# A minibinder for a dynamin-type G domain

The target is a dynamin-type G domain-containing protein from Euteleostomi, and the sequence used may be a single domain of it. Its binding site combines an exposed β-strand, neighbouring loops and the face of a long helix. The binder has 82 residues and approaches this site with its first helix, two strands and their loops.

Target sequence: MAASGLRTIGVITKLDLMDEGTDARDVLENKLLPLRRGYIGVVNRSQKDIDGKKDIRAALAAERKFFLSHPAYRHMADRMGTPHLQKVLNQQLTNHIRETLPSLRSKLQSQLLSLEKEVEEYKNFRPDDPTRKTKALLQ

Starting binder: SNDMMELLPLILDASNDYDVKFLILFLEADDDDDDVDDPNGGLFFRAIVSAKGVKEPETFKVKTKDDVADFIDYLEDVRRNQ

All structures and outcomes here come from a structure prediction model, and none has been tested experimentally. Each candidate is made from the running best, initially the starting binder, and compared with it. Mutations are always in the binder.

## Helix 1 and strand 1

The first candidate changes methionine 5 to phenylalanine, leucine 8 to aspartate, aspartate 13 to glutamate and proline 39 to threonine. It ranks worse and is dropped. The model cannot place this binder reliably, so its contacts are unknown. Met5 and Leu8 originally share target Leu89, and Leu8 also meets target Leu85. A charge against these leucines is plausibly costly, but the four mutations cannot be separated.

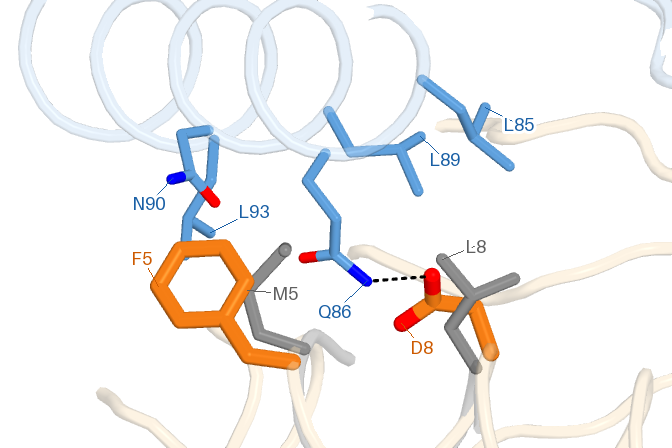
Methionine 5 to phenylalanine and leucine 8 to aspartate near target Leu85, Gln86, Leu89 and Asn90, with old side chains gray, new ones orange and target residues blue. The close-ups each come from a single predicted structure, whose polar contacts are dashed; only those that persist from model to model count as bonds in the text.

With asparagine 16 to aspartate and phenylalanine 26 to lysine, predicted binding is stronger, and this becomes the running best. Asn16 only grazes the target, whereas Asp16 rests against target Asn44 and Arg45 and hydrogen-bonds with target Lys14 and the Ser46 backbone. Binder Asp13 gains a salt bridge to target Lys54. Lys26 keeps target Thr8 but loses Leu35, so the likelier source of the gain is an acid that suits this polar, basic patch.

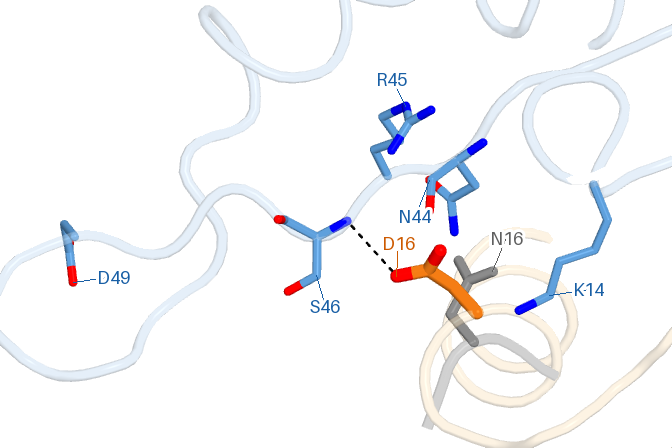
Asparagine 16 to aspartate beside target Lys14, Asn44, Arg45 and Ser46.

The next candidate combines proline 9 to methionine, leucine 27 to valine, alanine 29 to valine and glycine 41 to phenylalanine. Predicted affinity is higher, and all four are carried forward. Phe41 keeps the backbone hydrogen bond to target His96 and covers target Ile97, Thr100 and Leu104, which glycine cannot reach. Val29 settles against the same histidine. Val27 gives up target Leu89 and Gln92 but stays paired with the target strand at Ile9, while Met9 makes only light contact. Added nonpolar burial may explain the gain, though no mutation is isolated.

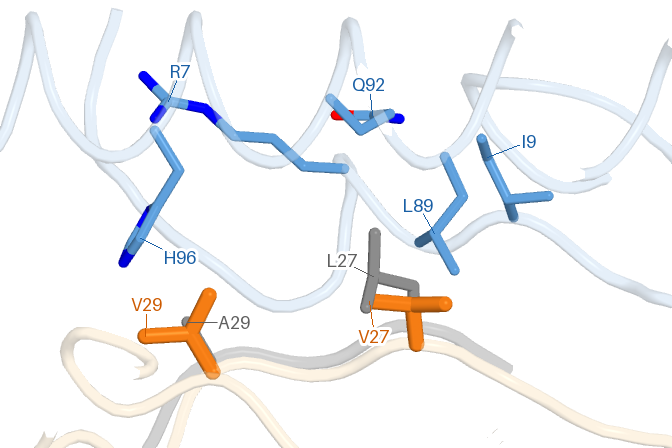
Leucine 27 to valine and alanine 29 to valine near target Ile9, Leu89, Gln92 and His96.

Aspartate 3 to asparagine, paired with lysine 26 to phenylalanine, leaves predicted binding about the same and is not kept. Position 3 has no lasting contact in either form. Phe26 extends beyond target Thr8 to Gly10 and Leu35, while binder Asp17 loses its salt bridge to target Lys54. The larger contact area brings no evident net benefit.

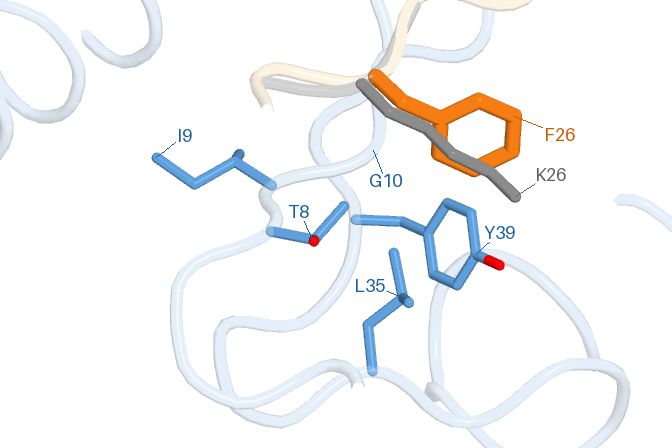
Lysine 26 to phenylalanine beside target Thr8, Gly10 and Leu35.

## The polar patch and strand 2

Changing aspartate 13 to serine and phenylalanine 45 to valine has a negative predicted effect, so the running best stands. Ser13 cannot form the salt bridge that Asp13 makes with target Arg45, and Val45 no longer reaches target Leu89 as Phe45 does. Either loss could account for the result.

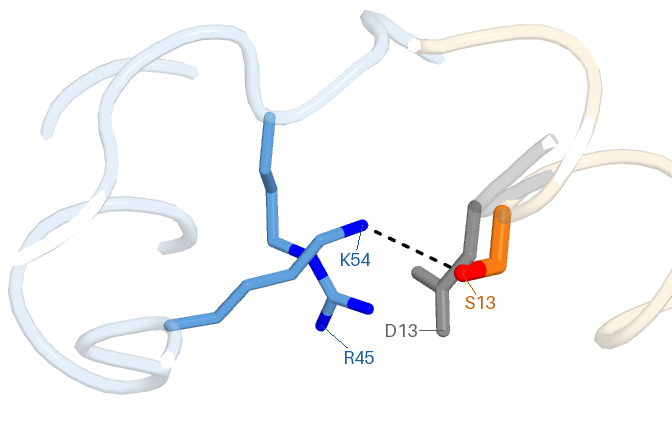
Aspartate 13 to serine near target Arg45 and Lys54.

A candidate with aspartate 17 to tyrosine and lysine 26 to phenylalanine ranks worse and is set aside. Tyr17 gives up the salt bridge to target Lys54 and finds no other partner, while Phe26 again meets target Gly10 and Leu35. Since the earlier Phe26 candidate is neutral, tyrosine is the likelier cause. That candidate also loses the bridge, however, so the bridge alone is an incomplete explanation.

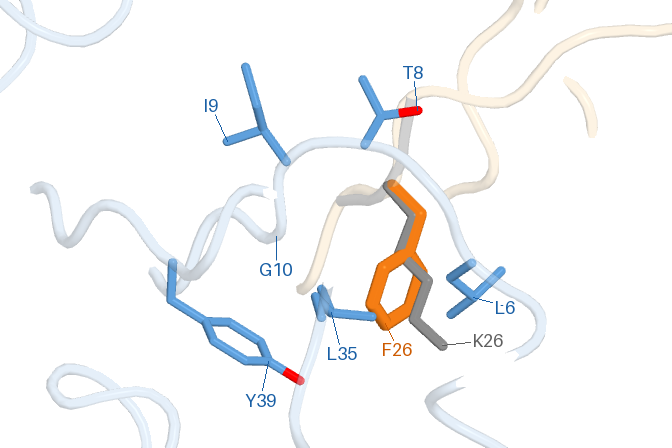
Lysine 26 to phenylalanine near target Thr8, Gly10, Leu35 and Tyr39.

For leucine 12 to arginine with aspartate 13 to leucine, predicted binding is far weaker, and both are discarded. Arg12 makes more contact than the loosely placed leucine, touching target Val42 and hydrogen-bonding to target Asn44 and Thr82. But Leu13 has no partner, and both it and binder Asp16 are out of contact with target Arg45. Removing an acid and adding a base beside a basic patch probably outweighs the new bonds.

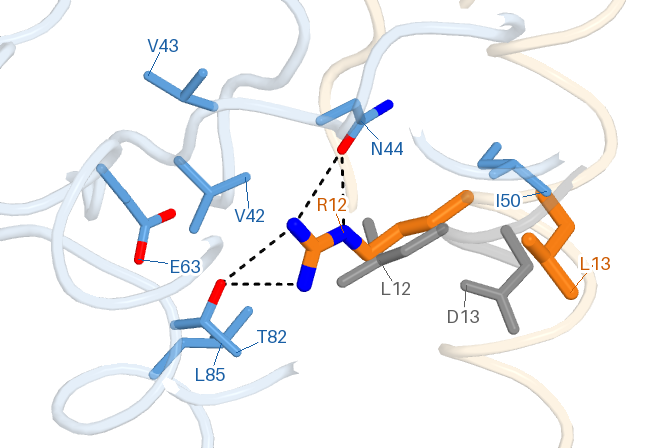
Leucine 12 to arginine and aspartate 13 to leucine near target Val42, Asn44 and Thr82.

Aspartate 31 to glycine and leucine 43 to isoleucine together rank far worse and are not retained. Ile43 touches target Leu93 and His96 just as leucine does, and Gly31 merely brushes target Ala3 and Ser4 where aspartate has no stable contact. Binder Asp16 loses its hold on target Arg45, but the contacts at the mutated positions do not explain so large a drop.

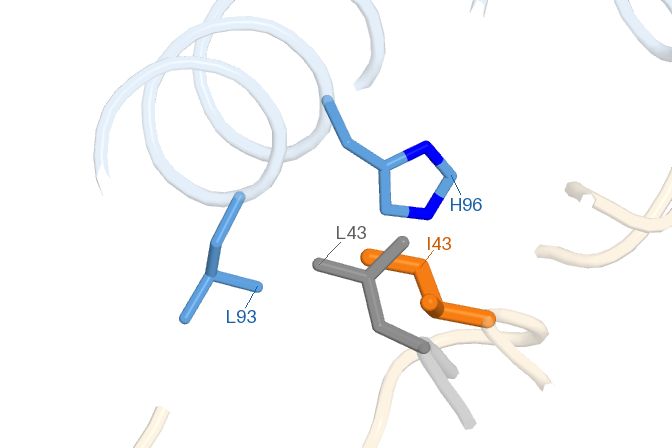
Leucine 43 to isoleucine against target Leu93 and His96.

Four mutations follow: leucine 12 to isoleucine, aspartate 13 to methionine, aspartate 17 to glutamate and glutamate 28 to arginine. Predicted affinity is much lower, and the running best is unchanged. No reliable binding arrangement emerges. Met13 cannot keep the salt bridge to target Arg45, and Glu17 lengthens the partner of target Lys54, but the cause remains unresolved.

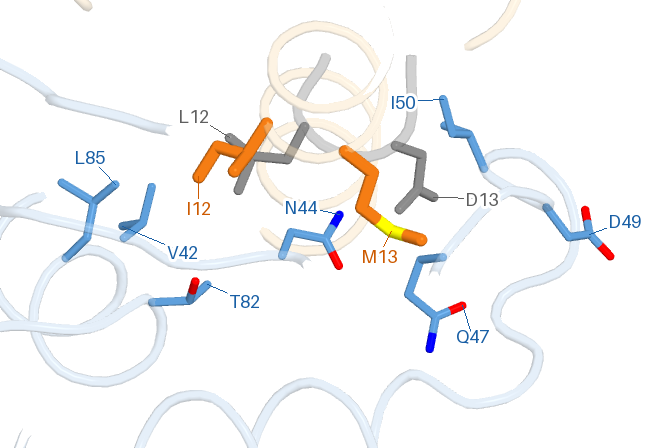
Leucine 12 to isoleucine and aspartate 13 to methionine near target Val42, Asn44, Thr82 and Leu85.

## Helix 1 against the target helix

Methionine 5 to asparagine, together with lysine 26 to phenylalanine, has a positive predicted effect and gives the new running best. Asn5 stays against target Gln86, lets go of Leu89, and turns a simple contact with target Asn90 into a hydrogen bond. Phe26 covers target Thr8, Gly10 and Leu35. Binder Met9 now leans on target Thr82, and Asp13 trades target Arg45 for a hydrogen bond to Asn44. Neither earlier Phe26 candidate improves, which suggests that the small polar residue helps, though it is never tried alone.

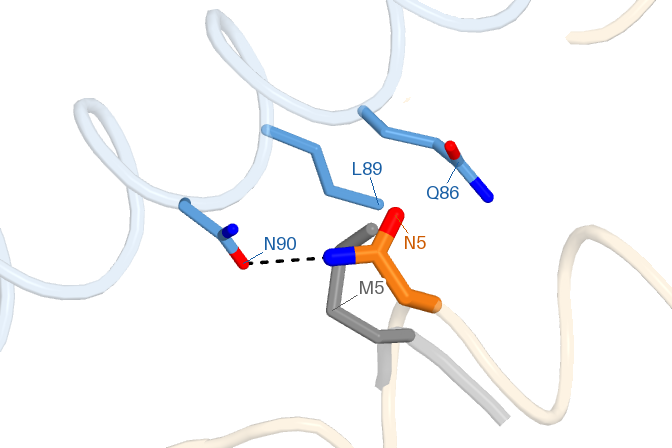
Methionine 5 to asparagine beside target Gln86, Leu89 and Asn90.

Predicted binding is weaker with methionine 4 to isoleucine and leucine 8 to alanine, and neither is kept. Position 4 remains marginal to the interface. Ala8 loses target Leu85 and only grazes Leu89, both of which Leu8 covers. The short side chain probably leaves this hydrophobic surface underfilled.

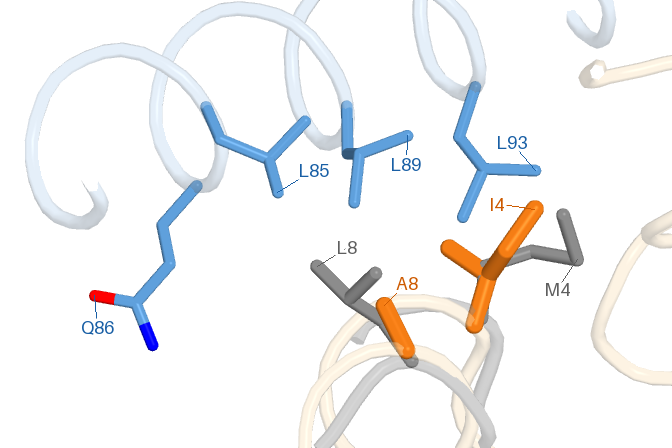
Leucine 8 to alanine and methionine 4 to isoleucine near target Leu85, Leu89 and Leu93.

## Strand 1 and the loops

The next candidate carries leucine 8 to valine, aspartate 19 to glutamate, valine 27 to isoleucine and phenylalanine 41 to glutamine. It ranks worse and is dropped. Val8 holds target Leu89 but not Leu85. Gln41 keeps the backbone bond to target His96 but loses Ile97 and Leu104. Glu19 stays clear of the target, and Ile27 matches Val27, which in the running best touches target Ile9 and Leu89. Lost hydrophobic contact at positions 8 and 41 is the simplest reading.

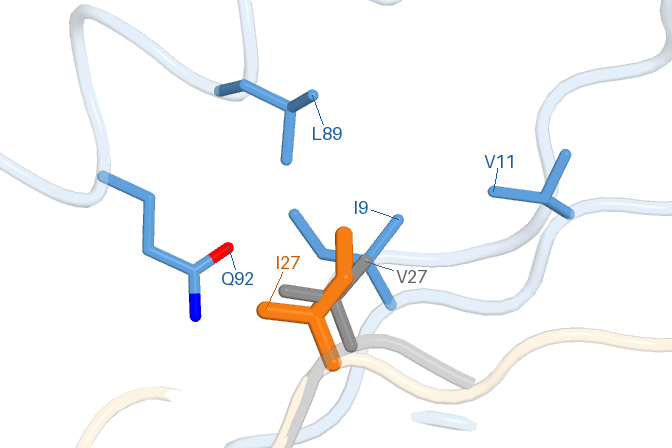
Valine 27 to isoleucine near target Ile9, Val11 and Leu89.

When valine 27 to leucine is combined with alanine 51 to proline, predicted affinity is far lower, and the running best stays. Leu27 retains the contacts of valine and adds backbone bonding to target Thr8, while position 51 is away from the target. Binder Asn5, Leu12 and Asp13 lose contacts with target Gln86 or Asn44. These shifts hardly explain the size of the loss, and proline may instead strain the binder's own fold.

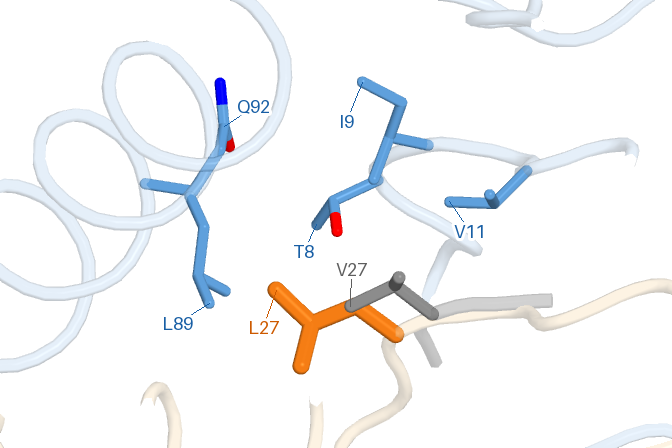
Valine 27 to leucine near target Thr8, Ile9 and Leu89.

Methionine 9 to alanine, valine 27 to leucine, aspartate 31 to glutamate and valine 36 to proline have a strongly negative predicted effect and are all discarded. Ala9 loses target Thr82, and Pro36 loses target Leu104. Glu31 lacks the salt bridge to target Arg7 that Asp31 makes in the running best. Leu27 remains paired with target Ile9 but loses side-chain contact with it. Several small losses may be adding up.

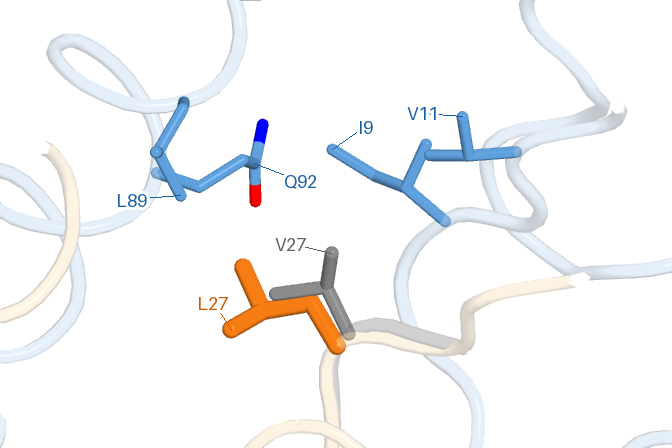
Valine 27 to leucine near target Ile9, Val11, Leu89 and Gln92.

With valine 20 to histidine, valine 27 to isoleucine, valine 29 to aspartate and phenylalanine 41 to tryptophan, the candidate ranks worse and is set aside. His20 and Ile27 keep their predecessors' contacts, and Trp41 reaches further, to target Thr100 and Leu101. Asp29 keeps target His96 but loses Arg7, and the salt bridges from binder Asp17 and Asp31 disappear. An acid may fit poorly so close to Asp31, though any of the four mutations could contribute.

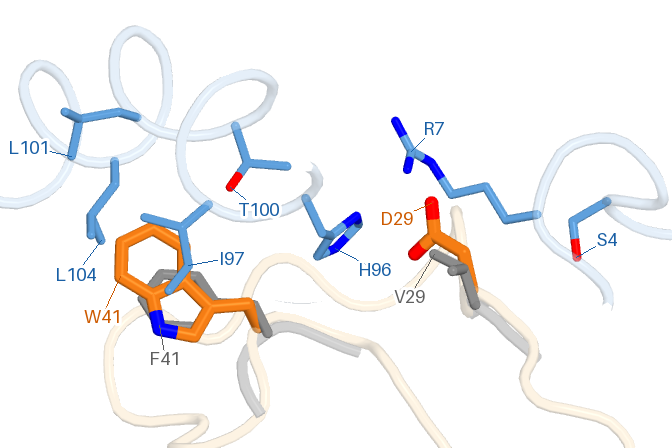
Phenylalanine 41 to tryptophan and valine 29 to aspartate near target Arg7, His96, Ile97 and Leu104.

Asparagine 5 to aspartate with phenylalanine 22 to asparagine leaves predicted affinity essentially unchanged, and the running best is retained. Asp5 loses the hydrogen bond to target Asn90 and only skims the helix, while position 22 stays peripheral near target Lys14. That hydrogen bond therefore appears dispensable.

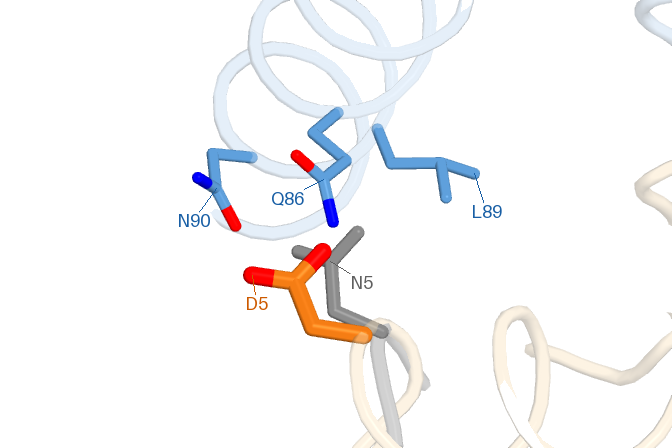
Asparagine 5 to aspartate beside target Gln86, Leu89 and Asn90.

## The whole interface

The best design overall is the candidate that pairs methionine 5 to asparagine with lysine 26 to phenylalanine. It ranks far better than the start, and its interface is predicted with confidence. It differs from the start at Asn5, Met9, Asp16, Val27, Val29 and Phe41, with position 26 back at its original residue.

Final binder: SNDMNELLMLILDASDDYDVKFLILFVEVDDDDDDVDDPNFGLFFRAIVSAKGVKEPETFKVKTKDDVADFIDYLEDVRRNQ

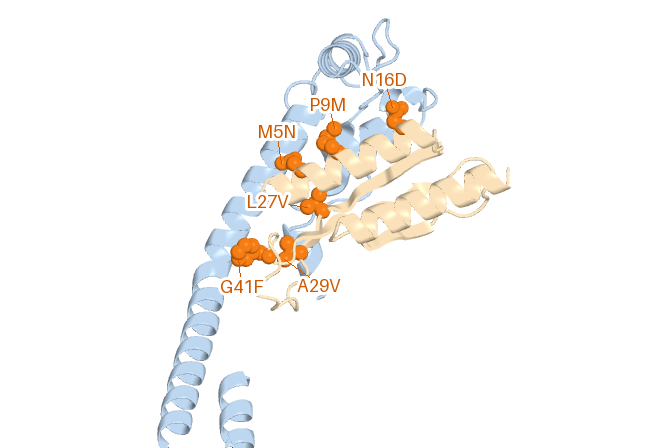
The final complex, with the target pale blue, the binder pale orange and side chains that differ from the start shown as orange spheres.

The predictions favor a binder that extends the target's sheet, with Leu23, Leu25 and Val27 pairing through their backbones with target Thr13, Val11 and Ile9. Valine is favored at 27, although leucine and isoleucine are only compared with it alongside other mutations. Position 26 appears to tolerate phenylalanine or lysine.

Along the target helix, the predictions favor hydrophobic side chains: Leu8 against target Leu85 and Leu89, Phe45 against Leu89, Val29 and Leu43 around His96, and Phe41 and Val36 around Leu104. Position 5, facing target Gln86 and Asn90, suits a small polar residue. The patch formed by target Asn44, Arg45, Ser46 and Lys54 favors aspartates at binder positions 13, 16 and 17, and Asp31 complements target Arg7.

The predictions argue against shrinking or charging position 8, replacing Asp13 or Asp17, placing a base at 12, and introducing proline at 36 or 51. Each of these comes with other mutations, so the individual costs remain inferences.